Interviewer: A loop threonine, ringed by aromatic side chains from the starting nanobody, marks this site on a BRCT domain-containing protein from Enterococcus cecorum.

The target sequence is: MKQKYFVLTGRLNTMKREEAVRFIQEHGGIVQSMVTEKTDYLIVGSFQVNLFNQQHLSRKRKMANKLVEAGCEIHIINEEQLLSWMNDIGTA

The starting nanobody is: DVQLQESGGGLVQAGGSLRLSCAASGSVSSFITMGWWRQAPGKEREFVARIDSSGDTDLADSVKGRFTISIDSAENTLALQMNRLKPEDTAVYYCFAYTRGFYWGQGTQVTVSS

Computed backbone of the complex, before any changes:
């Protein structure tokens, strides 16, 4: 995670968002509030079904897709992939 | 470093019950959260249930009302009581613990026959 830029969107089932943010920061990651050309990872959790949350997810994904089309390397990962990465760090 | 060991898996007929246990090498009361994910054949792992250090629980919609998650501090174990089992509950069940790091168990097979 060292010197990588992260954006989180949606809910994690396994832990609170602030716990995941703390882990990323403790391992040298930088957590951003929005997707930018510096973003390395967009972590997508789940959403409760409502119109507002769906619009927010769509905006972050649209920005990430736009930046990828412009040549940025943004990796979209799900909760299981985040947990696997956290496990690899904890057992190294 | 945390080691987790699942037990209690096996073969059961639909409508039956199983109780999974997860033994931990560290104190279960010191974990931020513990719980279970599962992986059915040909599918990605999916969340099943979690319990945090305050005793608050959350379960996946597909198992609410049928599964119960608990901690036994005296035995230093995490438990998953699975009732009214269905064939779609067939999976490898992985215990997890989150503290300073994130840890998986090795998994235990649950097979539900019709």
């Amino acid at each position: 995670m060292k010197q990588k830029y992260f954006v989180l969107t949606g809910r994690l089932n396994t832990m609170k968002r602030e716990e995941a943010v703390r882990f990323i920061q403790e391992h040298g990651g930088i957590v951003q509030s929005m997707v930018t050309e510096k973003t390395d990872y967009l972590i997508v959790g789940s959403f409760q079904v409502n119109l507002f949350n769906q619009q927010h997810l769509s905006r972050k994904r649209k920005m990430a897709n736009k930046l990828v089309e412009a040549g940025c390397e943004i990796h979209i990962i799900n909760e299981e992939q985040l947990l696997s990465w956290m496990n690899d760090i904890g057992t190294a | 470093d945390v080691q987790l060991q699942e037990s209690g898996g096996g073969l059961v007929q639909a409508g039956g019950s199983l109780r999974l246990s997860c033994a931990a090498s560290g104190s279960v009361s010191s974990f931020i959260t513990m719980g279970w994910w599962r992986q059915a054949p040909g599918k990605e792992r999916e969340f099943v249930a979690r319990i945090d250090s305050s005793g608050d629980t959350d379960l996946a919609d597909s198992v609410k009302g049928r599964f119960t998650i608990s901690i036994d501090s005296a035995e230093n174990t995490l438990a998953l009581q699975m009732n009214r089992l269905k064939p779609e509950d067939t999976a490898v069940y992985y215990c997890f613990a989150y503290t300073r790091g994130f840890y998986w168990g090795q998994g235990t097979q649950v097979t539900v026959s019709s």

What kind of evidence do we have?

Designer: Every structure and binding effect here comes from computation, and none is measured. Numbering runs sequentially along each chain, without an antibody scheme.

Interviewer: Take R50->Q in CDR2. The arginine rests against the target's T14, that loop threonine, and hydrogen-bonds to the N13 backbone, but lies near the similarly charged R11. What happens?

Designer: The change is predicted to weaken binding greatly, leaving no reliable pose. Arginine's loop contacts probably outweigh any repulsion.

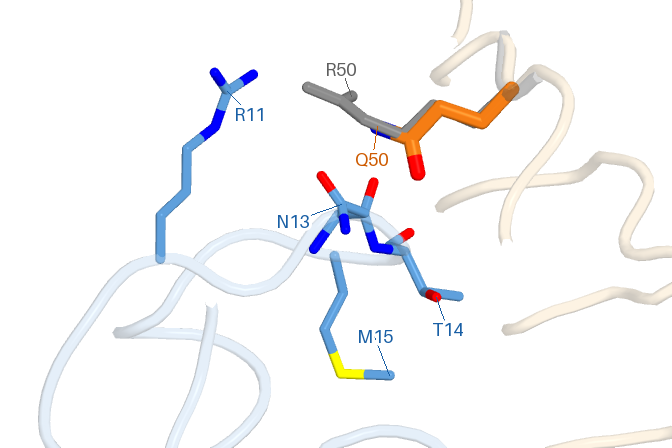
R50->Q overlaid on the earlier pose, with the old side chain gray, the new one orange, and target R11, N13, T14 and M15 blue. Only one of the repeated predictions is pictured each time, with dashes for its possible hydrogen bonds; the discussion ignores those that don't recur across predictions.

Interviewer: What about R50->H/D58->E/F102->L? Besides R50's loop contacts, this involves D58's salt bridge to target R11, and CDR3's F102, which touches target T14, L83, M86 and N87.

Designer: Together they are predicted to weaken binding severely. The nanobody's placement becomes uncertain, and no single change can be blamed.

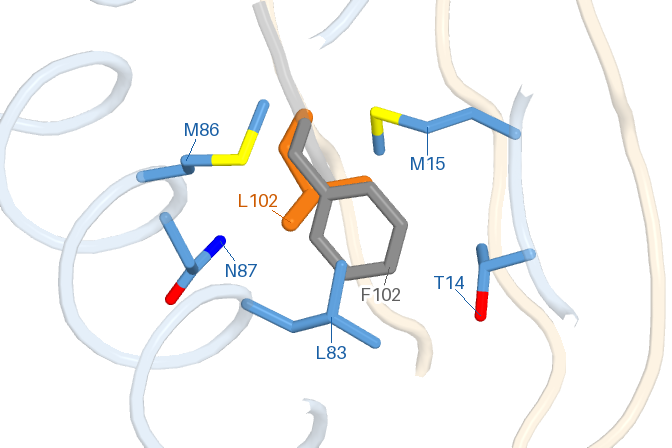
F102->L overlaid on the earlier pose, near target T14, L83, M86 and N87.

Interviewer: In CDR3, Y98 lies against target M15, F23 and M86 and hydrogen-bonds to the E19 backbone. How does Y98->R fare?

Designer: It is predicted to weaken binding sharply. No dependable pose emerges, but a charge plausibly suits that greasy patch poorly.

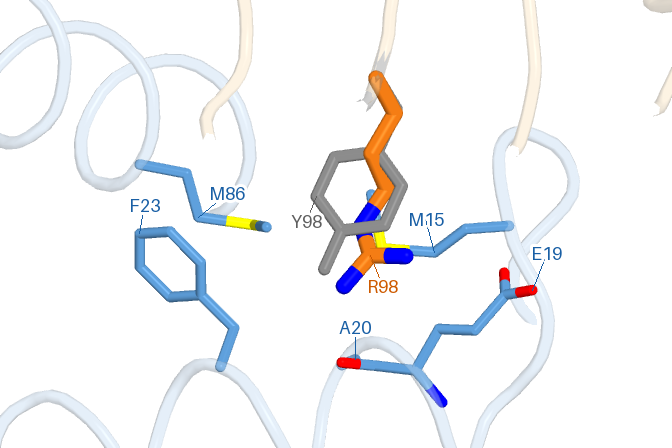
Y98->R overlaid on the earlier pose, near target M15, E19, F23 and M86.

Interviewer: And Y103->T, where the CDR3 tyrosine leans on target T91?

Designer: Predicted binding is about the same, so the tyrosine stays. Threonine grazes target N87, while the binder's T33 gains a hydrogen bond to the target's T14 backbone and its F102 loses a backbone bond to N87. The ring seems dispensable.

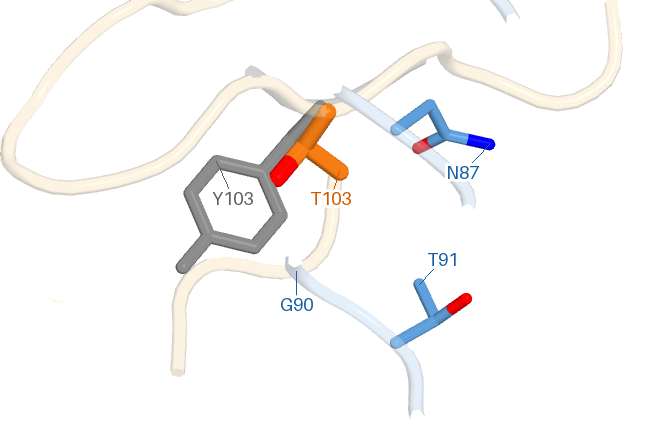
Y103->T beside target N87, G90 and T91.

Interviewer: What does F102->S do, replacing the ring that spans target T14, L83, M86 and N87?

Designer: That alone is predicted to weaken binding greatly. The model settles on no clear arrangement; presumably a small polar side chain cannot cover this largely nonpolar surface.

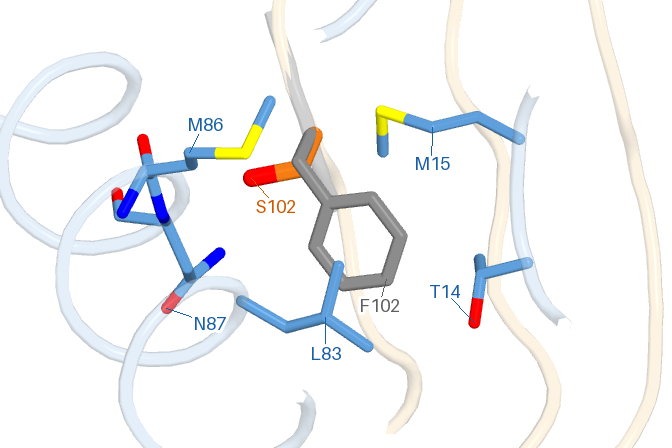
F102->S overlaid on the earlier pose, near target T14, L83, M86 and N87.

Interviewer: Consider T33->D/Y98->N/Y103->M. CDR1's T33 only brushes target T14, while the tyrosines meet the target's M15 patch and T91.

Designer: This candidate is predicted to weaken binding a great deal, and its contacts are unresolved. Losing Y98's packing is a possible cause, though it isn't isolated.

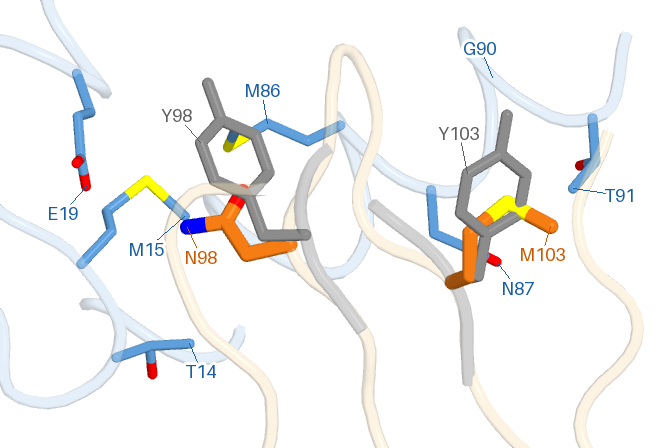
Y98->N/Y103->M overlaid on the earlier pose, near target M15, E19, M86 and T91.

Interviewer: How about D58->Y/F102->H/Y103->S, at positions touching the target's R11, L83 patch and T91, respectively?

Designer: The trio is predicted to weaken binding. Without a trustworthy pose, the contacts cannot say which change matters.

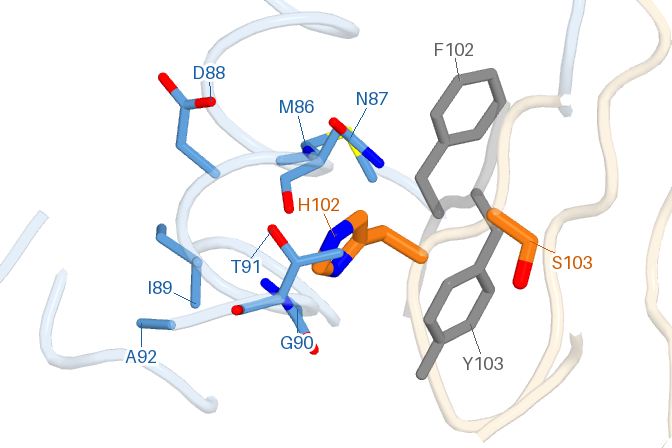
F102->H/Y103->S overlaid on the earlier pose, near target M86, N87, G90 and T91.

Interviewer: CDR1's I32 rests on target E19. Does I32->V matter?

Designer: It leaves predicted binding essentially unchanged and isn't kept. Valine still reaches E19, so the extra carbon apparently adds little.

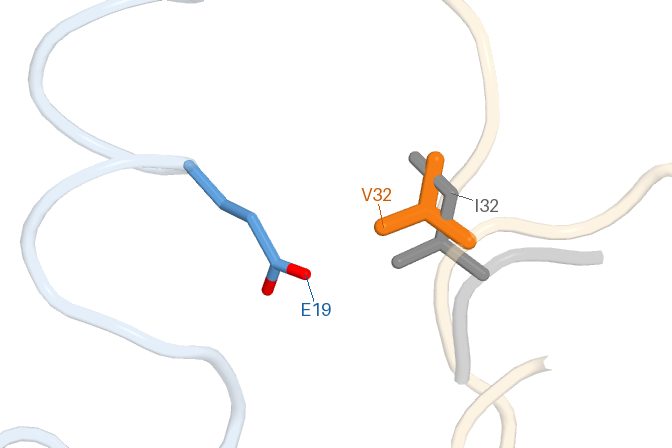
I32->V beside target E19.

Interviewer: F96 in CDR3 sits against target T14. What follows from F96->S?

Designer: Serine is predicted to weaken binding drastically. There is no firm pose to inspect, but the ring likely helps enclose that threonine, and may support the nanobody's own fold.

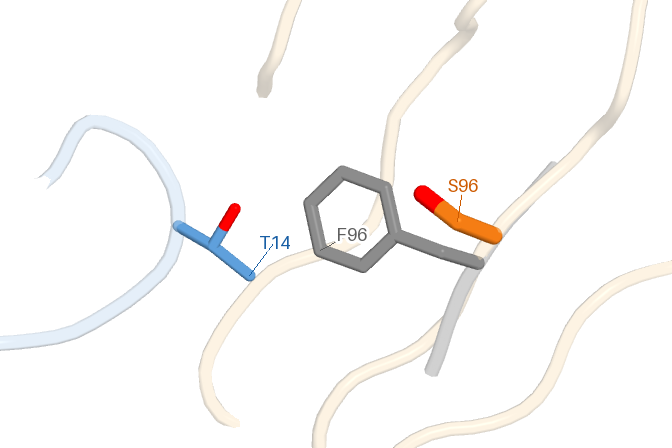
F96->S beside target T14.

Interviewer: Still on the starting design, what about T33->N, where the threonine skims target T14?

Designer: That is predicted to strengthen binding and becomes the best design so far. N33 hydrogen-bonds to target E19, although the binder's Y98 loses contact with target M86. The longer amide probably reaches a partner that threonine cannot.

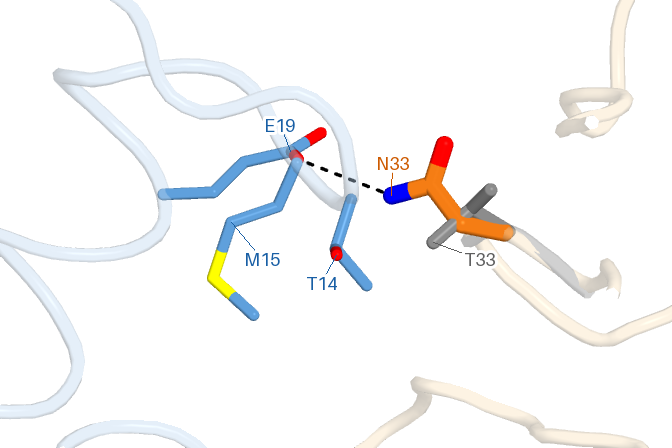
T33->N beside target T14, M15 and E19.

Interviewer: With N33 carried forward, D58->K reverses the CDR2 charge that pairs with target R11. What is the effect?

Designer: Predicted binding holds roughly steady, and D58 stays. Lysine lies against target N13 and hydrogen-bonds to it, while the binder's Y98 regains target M86. Those contacts may offset the lost salt bridge.

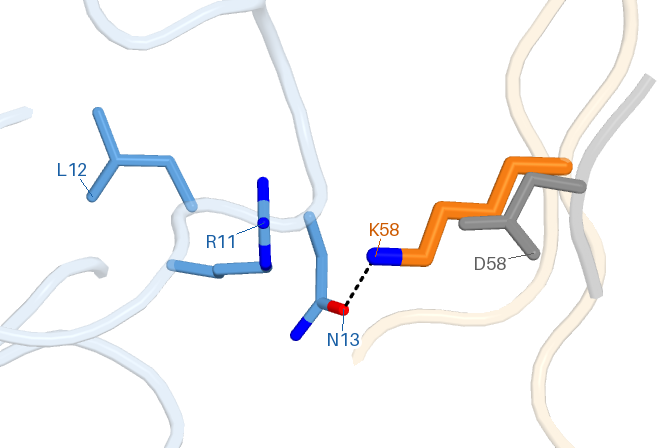
D58->K beside target R11, L12 and N13.

Interviewer: And N33->S, at the residue now bonded to target E19?

Designer: Shortening it is predicted to weaken binding, so N33 remains. Serine bonds to the target's T14 backbone instead, and the binder's Y98 settles against E19. In this setting, that seems a poorer exchange.

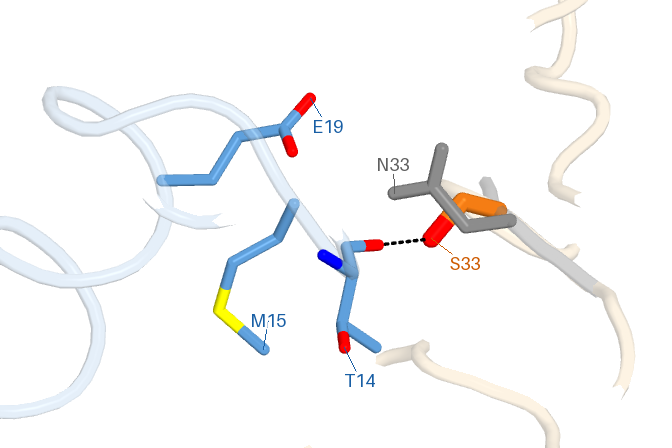
N33->S beside target T14, M15 and E19.

Interviewer: What of R50->K/Y98->A/F102->W? The arginine touches target N13 and T14, the tyrosine M15 and E19, and the phenylalanine T14, L83, M86 and N87.

Designer: The combination is predicted to weaken binding heavily, with no credible placement. Several contacts are disturbed at once, so tryptophan or lysine cannot be judged separately.

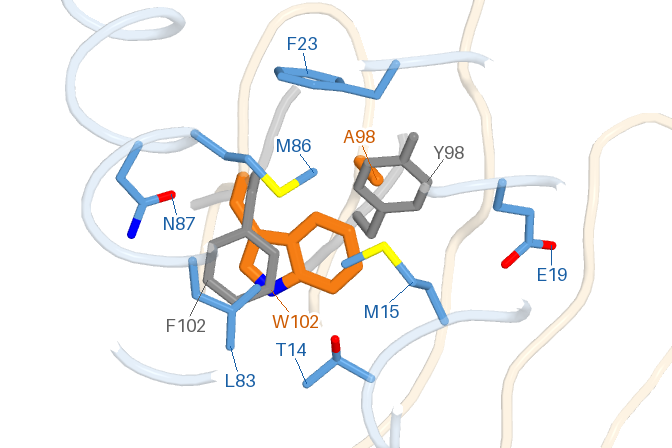
Y98->A/F102->W beside target T14, M15, F23, L83 and M86.

Interviewer: Then take F96->L/Y98->N/Y103->Q. On the target, the first position meets T14, the second M15 and E19, and the third only grazes N87 and G90.

Designer: These changes are predicted to weaken binding greatly. The geometry is uncertain, though poorer packing around target T14 and M15 is a reasonable guess.

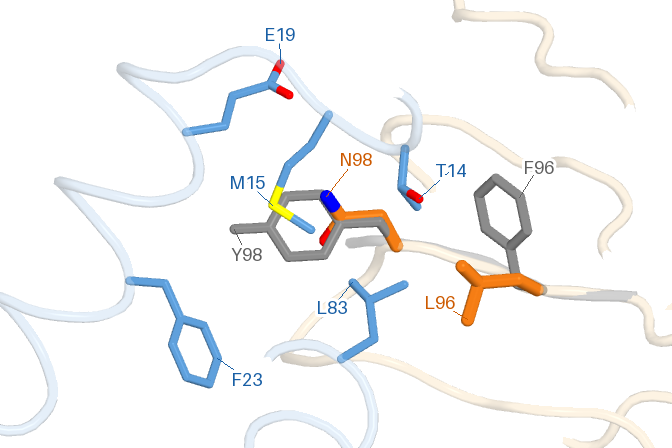
F96->L/Y98->N overlaid on the earlier pose, near target T14, M15, E19 and F23.

Interviewer: How does S54->D/Y98->L/G101->N compare? CDR2's S54 has no lasting contact, Y98 touches target M15 and the E19 backbone, and CDR3's G101 just brushes target F23.

Designer: This candidate is predicted to strengthen binding, and all three changes carry forward. L98 keeps the contact with target M15, N101 hydrogen-bonds to target H27 and rests on G90, and the binder's F102 adds packing against target N87. D54 still has no steady partner. Leucine may preserve the nonpolar fit while asparagine extends the interface, but their shares cannot be separated.

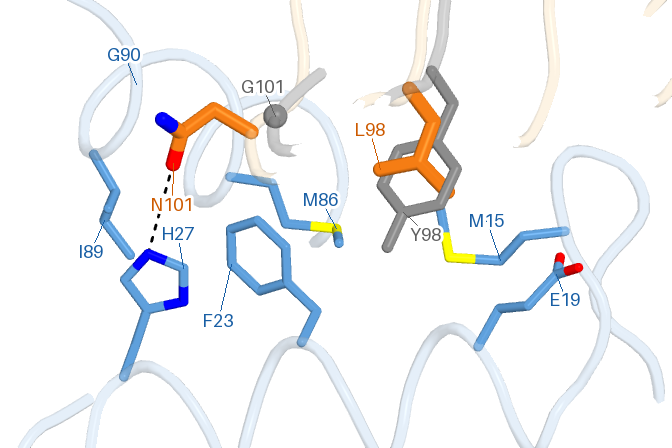
Y98->L/G101->N beside target M15, F23, H27 and G90.

Interviewer: What happens with I32->R, where isoleucine still lies on target E19?

Designer: Arginine is predicted to strengthen binding, giving a new best design so far. It forms a salt bridge with target E26 and lies along R22 despite their shared charge. The binder's D52 and D56 both gain salt bridges to target K16, while its N33 loses the bond to target E19 and its R45 a salt bridge to target E80. The gain may reflect this wider rearrangement as well as the direct charge pair.

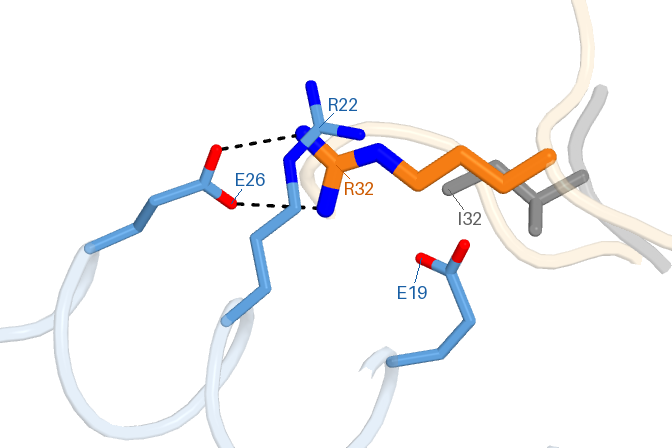
I32->R beside target E19, R22 and E26.

Interviewer: On that background, what about R50->N? The arginine still bonds to the target's N13 backbone and touches T14.

Designer: The swap is predicted to weaken binding, so R50 stays. Asparagine keeps the T14 contact but loses the backbone bond. The binder's D56 also parts from target K16, though its N33 gains contact with target M15. As with glutamine, the amide probably lacks the reach or charge this position needs.

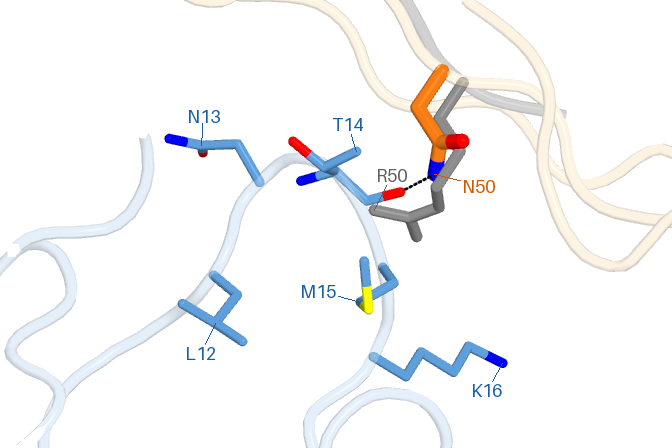
R50->N beside target N13, T14 and K16.

Interviewer: Which design is best overall?

Designer: The one carrying I32->R/T33->N/S54->D/Y98->L/G101->N. That set is predicted to strengthen binding greatly over the start, with moderate confidence in the modelled interface.

Its sequence is: DVQLQESGGGLVQAGGSLRLSCAASGSVSSFRNMGWWRQAPGKEREFVARIDSDGDTDLADSVKGRFTISIDSAENTLALQMNRLKPEDTAVYYCFALTRNFYWGQGTQVTVSS

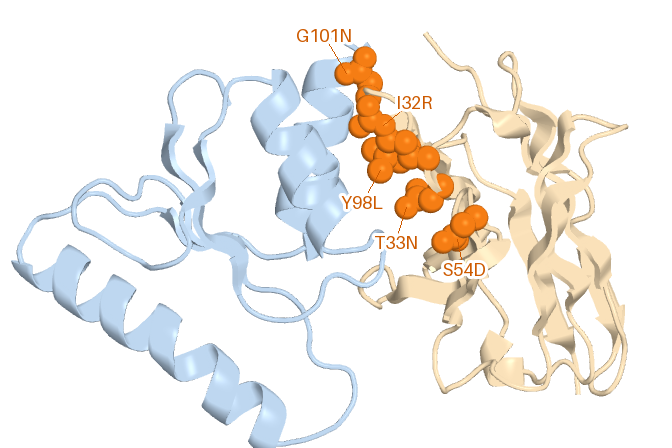
The whole final complex, with the target pale blue, the binder pale orange and side chains that differ from the start as orange spheres.

Interviewer: So what does this target want from a binder?

Designer: The predictions favor aromatic cover over the target's T14 and the helical surface around L83, supplied by the binder's F96 and F102 along with the untested framework residues W37, F47 and W104. They favor arginine at binder position 50, reaching the target's N13 backbone, and a hydrophobic side chain at 98 against target M15 and F23.

Around that core, they favor polar partners: arginine at 32 for target E26, asparagine at 33 and, on evidence from a combined change, asparagine at 101 for target H27. The binder's N33 ends up bonded to the target's T14 backbone, so its partner depends on context. Binder positions 58 and 103 look more tolerant. The changes to avoid, by these predictions, are serine at 96 or 102, arginine at 98, and shorter amides at 50.